# Substitutions in a nanobody against pdtaR, one variant at a time

The target is the putative transcriptional regulatory protein pdtaR from Rhodobacterales, and the binder is a nanobody. The surface it covers joins parts of several helices to neighboring strands and loops. Much of it is nonpolar, built from leucine, alanine and proline, but it also offers an arginine, a histidine and a few acidic residues. The structures and the binding verdicts here all come from computation; nothing was measured at the bench.

Target sequence: MVSAQGDSRADDTRNTSRPTRVLVVEDEALIGMDLVMTLESWGYVADGPHKNCDQAISALTSFEPDIGILDVNLGRDKTSRPIATEMSRLEIPYLFLTGYSASQTAEDDVLRHAPLLGKPVNHMELRRALLDLVPDRSD

Starting nanobody sequence: QVQLQESGGGLVQAGGSLRLSCAASGSTISGYNTTWYRQAPGKQREWVATMYMGGIILYASSVEGRFTLSRDNAKNTVYLQMNSLKPEDTAVYYCNLVRGNRDYWGQGTQVTVSS

A model of the two together, with the target as the first chain:
């Protein structure tokens, strides 16, 4: 009990809201781990990389993410559509990362509502997209 | 409120070109996924092309190589350049801006391609 609470970096700040929690779904381990480390360097709490939708869907309950970063292609004809569908149902915002074969995303009624960023990921574009996805942010 | 105004439609002979415009007011167009859809009478709405906030542009296979999306941030406008038009391109073309739960539509502009 005490150890989980007492060692927080926000140990003395009352006006700091809890860090945004980011779910990362990516089947390429080096890319996924690099993304997680980048997110943590920006002050996010990241969970992942999850290599498939089953792991990612389980994390919706156990991690309770605020935002998702979902690679469209998860290898061998699998996509992140199932986790995107579930996140949409739960009203949790997300964005997609993609390589060159993204046309299926644009035609999918579930996937068309989210930002799509190219790989390799531009840090400024990713950071801005994450800030724009926070539901309580006003423009 | 975000408002969208499509323009540039009209009647053109097969093989011709048109440029559609989608001008936004009330918000910056580059902060949205911008999509063109089209709908011919008696048919379901068909996706044509999307420019994503991240800069990726995707086209439906039926228009790839003939249609080009572009954006002019100073005019807050997205363009659809349509070349080598065919009678099957005849439809009302709609502009759509999407970001999360924000989903805005224009009124549409008619494109008619005569054979």
């Amino acid at each position: 009990m005490v150890s989980a609470q007492g060692d927080s970096r926000a140990d003395d700040t009352r006006n700091t809201s809890r860090p945004t929690r980011v779910l990362v779904v990516e089947d390429e381990a080096l890319i996924g781990m690099d993304l997680v480390m980048t997110l943590e360097s920006w002050g996010y709490v990241a969970d992942g990389p999850h290599k498939n939708c089953d792991q990612a869907i389980s994390a919706l309950t156990s991690f309770e993410p605020d935002i998702g970063i979902l690679d469209v292609n998860l290898g061998r004809d699998k996509t992140s559509r199932p986790i995107a569908t579930e996140m949409s149902r739960l009203e949790i915002p997300y964005l997609f990362l993609t390589g060159y074969s993204a046309s299926q995303t644009a035609e999918d009624d579930v996937l068309r509502h989210a930002p799509l960023l190219g790989k390799p990921v531009n840090h400024m574009e990713l950071r801005r997209a994450l800030l724009d996805l926070v539901p309580d942010r006003s423009d | 409120q975000v408002q969208l105004q499509e323009s540039g439609g009209g009647l053109v002979q097969a093989g011709g070109s048109l440029r559609l415009s989608c001008a936004a007011s009330g918000s910056t167009i580059s902060g949205y996924n911008t999509t063109w859809y089209r709908q011919a009478p008696g048919k379901q709405r068909e996706w044509v092309a999307t420019m994503y906030m991240g800069g990726i542009i995707l086209y439906a296979s039926s228009v790839e190589g003939r249609f080009t999306l572009s954006r002019d941030n100073a005019k807050n406008t997205v363009y659809l350049q349509m070349n080598s038009l065919k009678p099957e391109d005849t439809a009302v073309y709609y502009c759509n801006l999407v970001r999360g739960n924000r989903d805005y539509w224009g009124q549409g502009t008619q494109v008619t391609v005569s054979s």

Nanobody residues are numbered sequentially along the chain shown. In the starting model, the binder's CDR2 lay on a greasy patch: Tyr52 against target Leu116, Met53 against Pro115, Ile56 against Leu116 and Leu117, and Leu58 against Ala106. Asn33 in CDR1 hydrogen-bonded to the target backbone at Arg112 and Ala114. In CDR3, Asn96 and Asp103 engaged target Arg112, Val98 packed on His113, and Arg102 paired with Asp139. Each variant below was compared with the parent, meaning the best design up to that point.

Variant 1. I56L/L58V altered two neighboring CDR2 residues. In the parent, Ile56 packed on target Leu116 and Leu117, and Leu58 on Ala106. Predicted affinity stayed about level, so the parent was kept. Leu56 still touched Leu116, while Val58 shifted to Ala102. Both new side chains were aliphatic like the old ones, which probably explains the small effect, even though framework Tyr37 lost its hydrogen bond to Arg112.

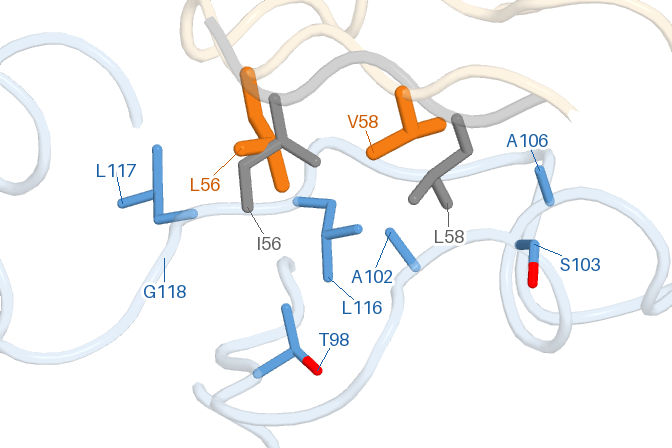
Close-up of I56L/L58V, with the old side chains gray, the new ones orange and target residues including Ala102, Ala106, Leu116 and Leu117 blue. Throughout, dashed lines are the polar contacts of just the one model drawn; the discussion ignores those that don't recur across predictions.

Variant 2. N96E replaced a neutral CDR3 side chain with an acidic one. Asn96 had hydrogen-bonded to target Arg112. The substitution was computed to be unfavorable, and the parent stayed. No reliable position emerged for Glu96. An acid near an arginine might have been expected to help, so charge alone does not explain the result; loss of the asparagine's hydrogen bond may have contributed.

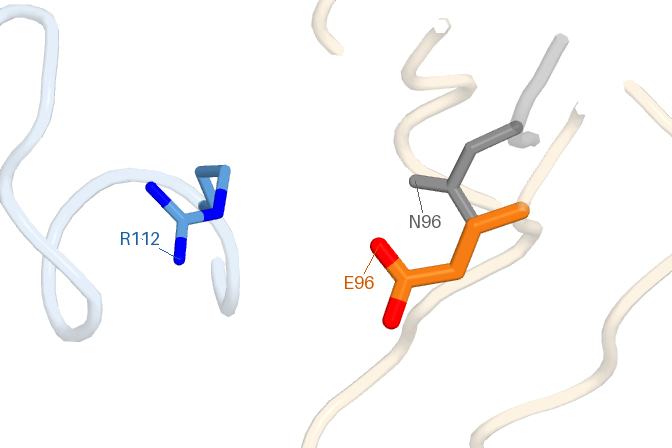
Close-up of N96E beside target Arg112.

Variant 3. M53Q exchanged a nonpolar CDR2 side chain for a polar one of similar length. Met53 had packed on target Pro115. In silico, the variant performed about as well as the parent, which was retained. Gln53 still lay against Pro115, and neighboring Tyr52 gained contact with Arg112. Similar size probably let glutamine stand in for methionine here.

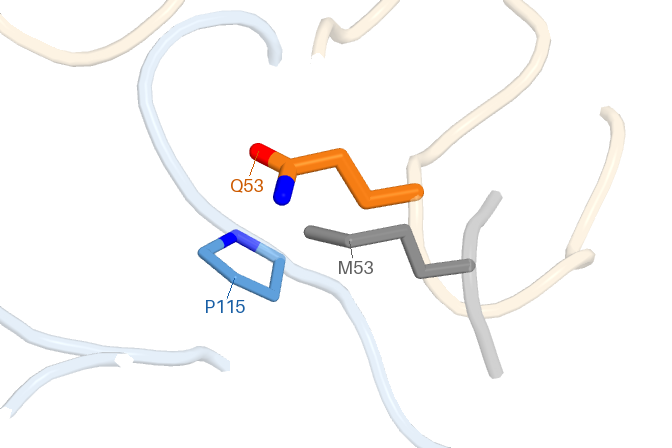
Close-up of M53Q beside target Pro115.

Variant 4. Y52D put a small, negatively charged side chain in place of a large aromatic one in CDR2. Tyr52 had packed on target Leu116. Predicted affinity fell, and the substitution was dropped. Asp52 had no dependable placement in the model. A charged carboxylate is a poor replacement for an aromatic ring against leucine, which is the likely reason.

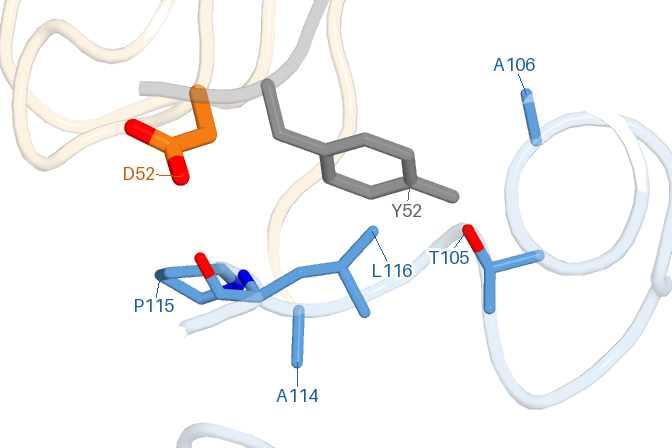
Close-up of Y52D, with target residues including Ala114, Pro115 and Leu116.

Variant 5. Y52D/L58Y combined that same aspartate with a tyrosine further along CDR2. The parent's Tyr52 packed on target Leu116 and its Leu58 on Ala106. The pair underperformed the parent in silico and was not carried forward. Neither new side chain could be placed with confidence. Asp52 had already been unfavorable alone, so it may account for the drop; the effect of Tyr58 cannot be separated.

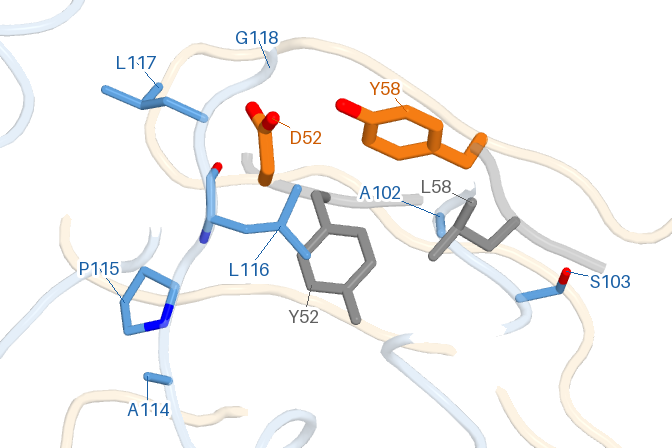
Close-up of Y52D/L58Y, with target residues including Ala102, Ser103, Leu116 and Leu117.

Variant 6. N96M/G100A changed two CDR3 positions. Asn96 had hydrogen-bonded to target Arg112, while Gly100 had shared a backbone-to-backbone hydrogen bond with His113. Predicted affinity decreased, leaving the parent in place. The model settled on no clear position for either Met96 or Ala100. Methionine cannot replace asparagine's hydrogen bond, which may be part of the cause, but the two changes were never tested apart.

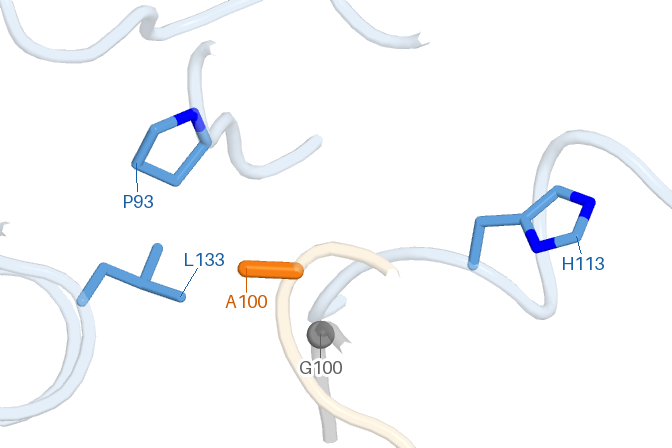
Close-up of G100A, with target Pro93, His113 and Leu133.

Variant 7. I56G/L58A trimmed two CDR2 side chains. Ile56 had covered target Leu116 and Leu117, and Leu58 had covered Ala106. The double substitution was computed to be unfavorable, so neither change was kept. Gly56 and Ala58 both lacked a trustworthy pose. Less nonpolar surface facing the target is the probable reason, though the pair does not show which loss mattered more.

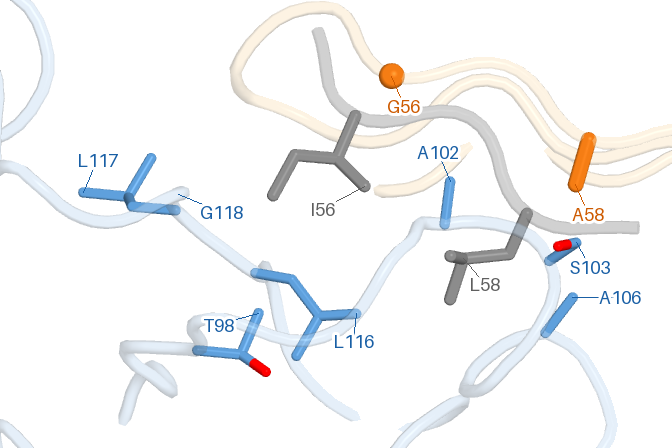
Close-up of I56G/L58A, with target residues including Ala102, Ala106, Leu116 and Leu117.

Variant 8. Y52F/G100L removed a hydroxyl in CDR2 and added a nonpolar side chain in CDR3. Tyr52 had packed on target Leu116; Gly100 had made only its backbone hydrogen bond with His113. Predicted affinity rose, and both substitutions entered the parent. Phe52 touched Arg112 as well as Leu116. Leu100 kept the backbone bond and reached Pro93, Tyr94 and Ala114. These nonpolar contacts may have outweighed the lost Arg112 interactions of Asn96 and Asp103, but the credit cannot be divided between the two changes.

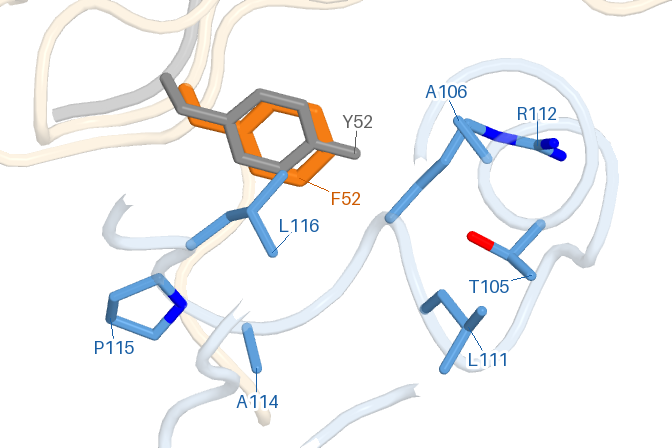
Close-up of Y52F, with target residues including Arg112, Pro115 and Leu116.

Variant 9. L58I was made in the new parent, which carried Phe52 and Leu100. There, Leu58 packed on target Ala102, Ser103 and Ala106. Little changed in the prediction, and leucine was retained. Ile58 touched the same three residues, and Met53 gained contact with Ala129. The two side chains are isomers of equal size and similar greasiness, which fits the near-even result.

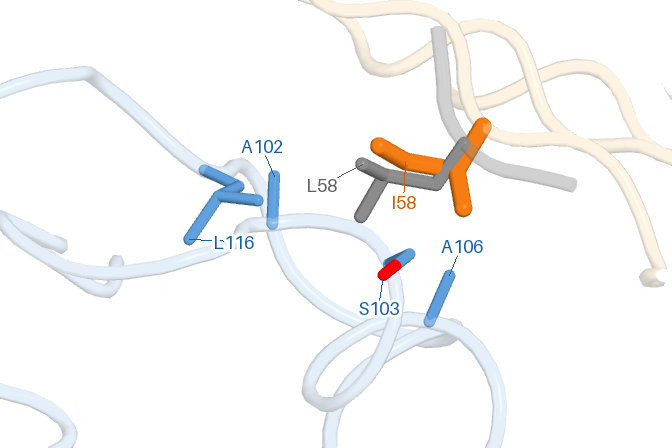
Close-up of L58I, with target Ala102, Ser103, Ala106 and Leu116.

Variant 10. N33P introduced proline into CDR1. The side chain of Asn33 had hydrogen-bonded to the target backbone at Arg112 and Ala114. Predicted affinity fell sharply, and asparagine stayed. Pro33 was left without a confident position. Its side chain has no polar group with which to replace those hydrogen bonds, a likely contributor to the large loss.

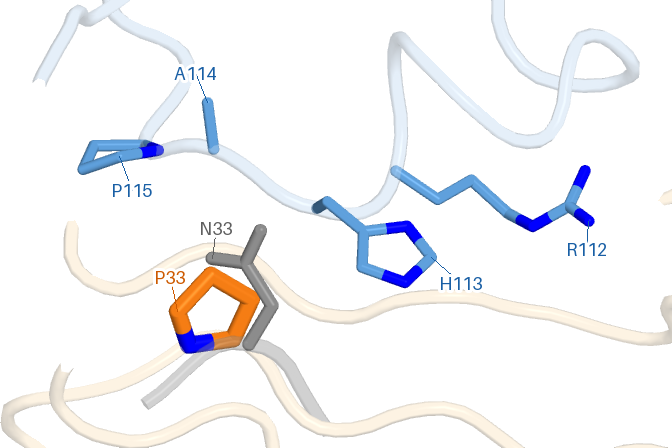
Close-up of N33P laid onto the earlier design's pose, with target Arg112, His113, Ala114 and Pro115.

Variant 11. F52M/V98A replaced the CDR2 aromatic with a flexible side chain and shortened a CDR3 residue. Phe52 had packed on target Arg112 and Leu116, and Val98 on His113. The variant underperformed in silico, so the parent was unchanged. Met52 kept only Leu116, while Ala98 still touched His113. Elsewhere, Trp47 lost Arg112 and Arg99 lost Leu133, though a few contacts were gained. Losing the aromatic ring and some nonpolar bulk may both have hurt; their shares are unknown.

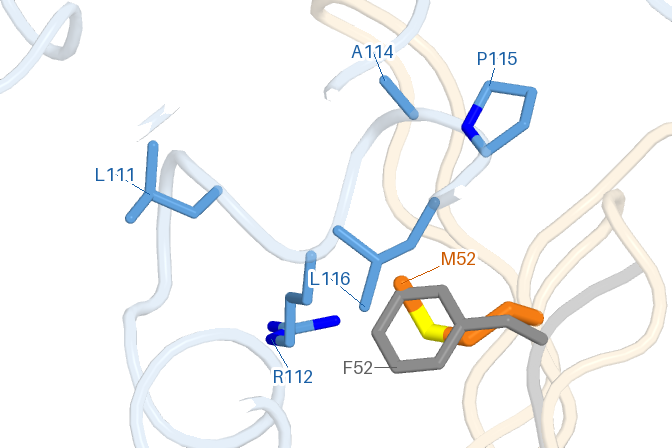
Close-up of F52M, with target residues including Leu111, Arg112 and Leu116.

Variant 12. I56Y placed a bulky aromatic in the middle of CDR2. Ile56 had packed on target Leu116 and Leu117. The substitution was computed to be strongly unfavorable, and isoleucine remained. The model could not position Tyr56 convincingly. Tyrosine is larger than isoleucine and carries a polar hydroxyl, so it probably suits this spot beside two leucines poorly.

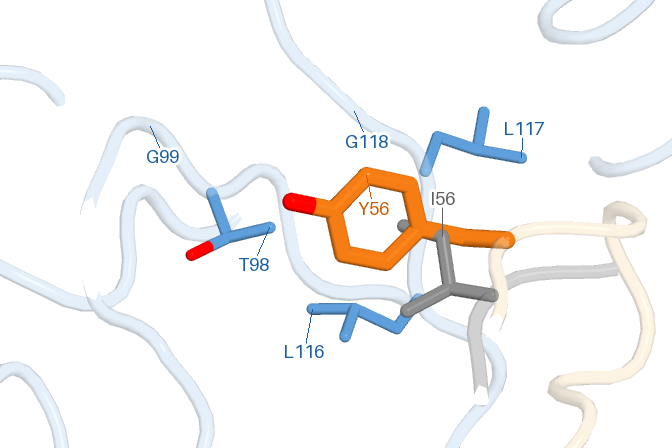
Close-up of I56Y, with target residues including Thr98, Leu116 and Leu117.

Variant 13. G54K gave a bare CDR2 position a long, positively charged side chain. Gly54 had made only slight contact with target Leu116, Leu117 and Glu125. Predicted affinity dropped by a wide margin, and glycine was kept. Lys54 found no settled place, even with an acidic residue nearby. The likely problem is a charge set beside leucines.

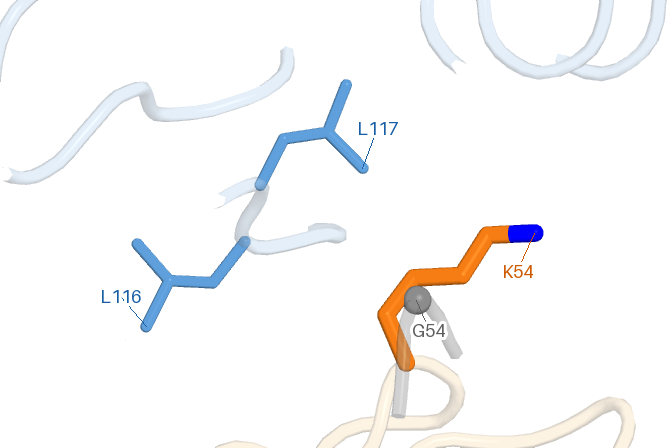
Close-up of G54K beside target Leu116 and Leu117.

Variant 14. L58I/L100Y joined the earlier isoleucine swap to a new CDR3 aromatic. Leu58 had packed on target Ala102, Ser103 and Ala106; Leu100 had packed on Pro93, Tyr94 and Ala114 and bonded to His113 through its backbone. The pair was predicted to bind less well than the parent and was set aside. Ile58 kept its contacts. Tyr100 hydrogen-bonded to the Glu91 backbone but, of Leu100's contacts, held only Pro93. Since L58I alone had been nearly neutral, suspicion falls on Tyr100, whose polar hydroxyl may fit this nonpolar pocket less well.

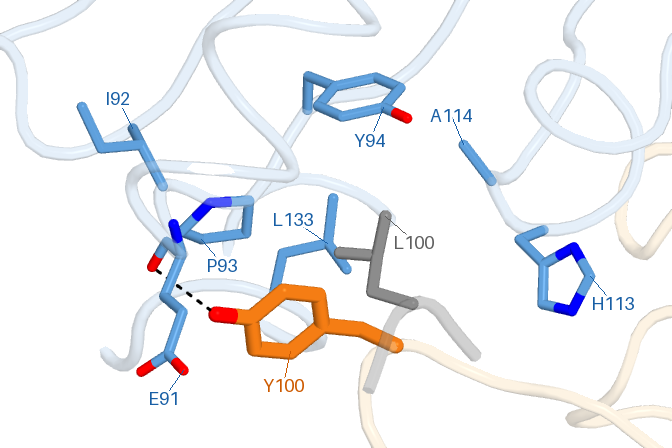
Close-up of L100Y, with target residues including Glu91, Pro93, Tyr94 and His113.

Variant 15. F52W enlarged the aromatic side chain in CDR2. Phe52 had packed on target Arg112 and Leu116. Predicted affinity barely moved, and phenylalanine stayed. Trp52 kept both contacts, added Leu111, and hydrogen-bonded to the backbone at Leu111 and Ala114. Why these extras brought no predicted gain is not clear from the contacts, though keeping an aromatic ring may explain why nothing was lost.

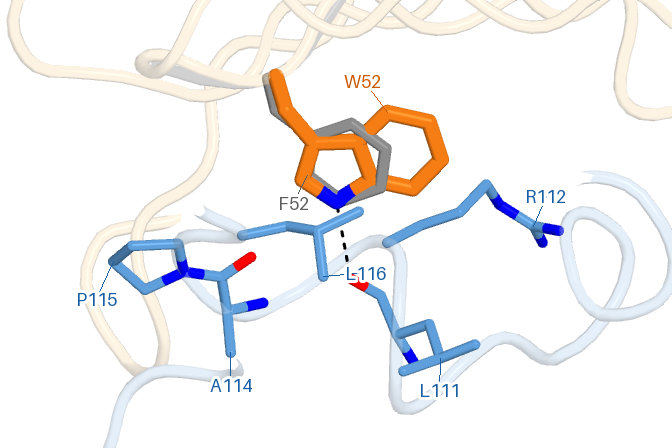
Close-up of F52W, with target residues including Leu111, Arg112, Ala114 and Leu116.

Variant 16. G54L put a nonpolar side chain at the CDR2 position that glycine had left bare. Gly54 had only grazed target Leu116, Leu117 and Glu125. The variant far outperformed its parent in silico, and Leu54 was carried forward with Phe52 and Leu100. Leu54 packed on Pro115 and Leu117. In CDR3, Arg99 gave up Leu133 but gained a salt bridge and backbone hydrogen bond with Asp132. New greasy contact probably drove much of the gain, perhaps aided by the arginine's new partner.

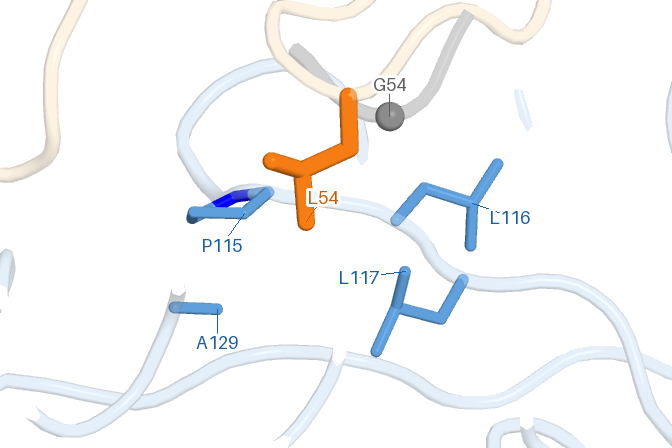
Close-up of G54L, with target Pro115, Leu116, Leu117 and Ala129.

Variant 17. N101P set a proline next to Leu100 in CDR3. Asn101 had made only minor contact with target Ser88 and Glu91. Predicted affinity declined, and asparagine was restored. Pro101 held no steady contact with the target. Leu100 lost Pro93, Ala114 and its backbone bond with His113, touching His113 with its side chain instead. Proline's rigidity may have disturbed the loop, making the harm largely indirect.

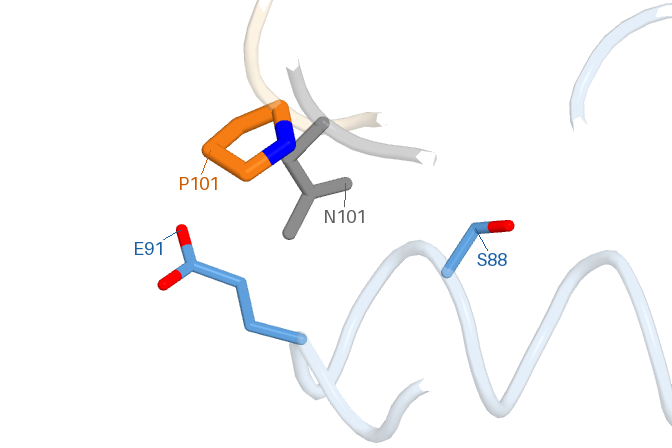
Close-up of N101P, with target Ser88 and Glu91.

Variant 18. I56S swapped a greasy CDR2 side chain for a small polar one. Ile56 had packed on target Leu116 and Leu117. The change was computed to be highly unfavorable, so isoleucine stayed. Ser56 hydrogen-bonded to the Leu116 backbone but no longer packed on either leucine, and Leu100 lost Ala114. One hydrogen bond probably could not repay the lost nonpolar contact.

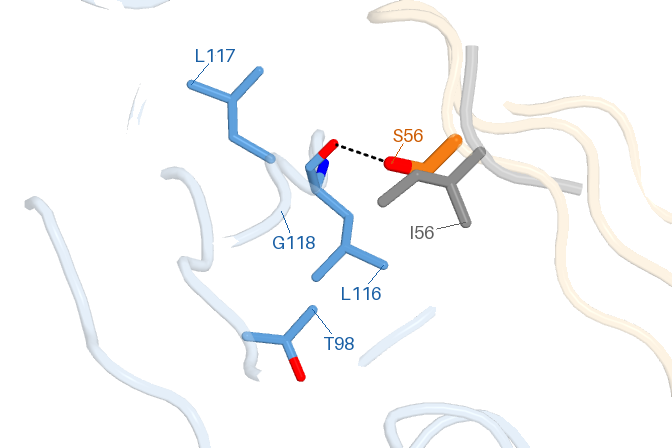
Close-up of I56S, with target Thr98, Leu116, Leu117 and Gly118.

The best design overall was therefore the starting nanobody with Y52F/G54L/G100L. Its predicted affinity was far above that of the start, and its modelled interface carried moderate confidence.

Final nanobody sequence: QVQLQESGGGLVQAGGSLRLSCAASGSTISGYNTTWYRQAPGKQREWVATMFMLGIILYASSVEGRFTLSRDNAKNTVYLQMNSLKPEDTAVYYCNLVRLNRDYWGQGTQVTVSS

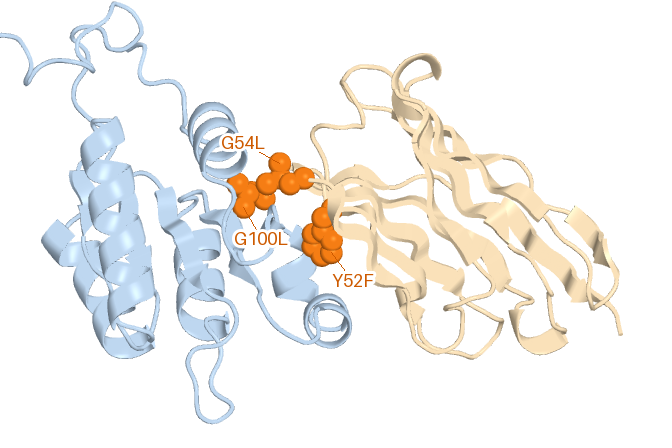
The whole final complex, with the target pale blue, the binder pale orange and the side chains that differ from the start shown as orange spheres.

What this target wants from a binder, as far as the predictions go, is a greasy CDR2 flanked by a few well-placed polar contacts. Position 56 favored isoleucine facing target Leu116 and Leu117. Leucine seemed tolerable there, whereas tyrosine and serine were costly, and glycine failed in a pair. Position 54 favored leucine strongly over glycine and rejected lysine. Position 52 favored an aromatic: phenylalanine and tryptophan scored alike, aspartate was unfavorable, and methionine lost ground alongside a second change. Position 58 accepted leucine or isoleucine, and probably valine. Position 53 tolerated glutamine as well as methionine.

In CDR1, Asn33 appeared important for its hydrogen bonds to the target backbone, and proline was a poor substitute. In CDR3, leucine at position 100 was favored, though it arrived together with Phe52; tyrosine looked worse there. Proline at neighboring position 101 was best avoided. Asn96 is less certain: both replacements fared worse, one of them in a pair, yet the improved parent had already lost its bond to Arg112. Arg99 was never varied, but its modelled salt bridge with Asp132 makes it worth keeping.

The broad lesson the predictions favor is to fill gaps over Pro115, Leu116 and Leu117 with nonpolar side chains of moderate size, to keep charge away from those leucines, and to save polar groups for places where the target offers a partner.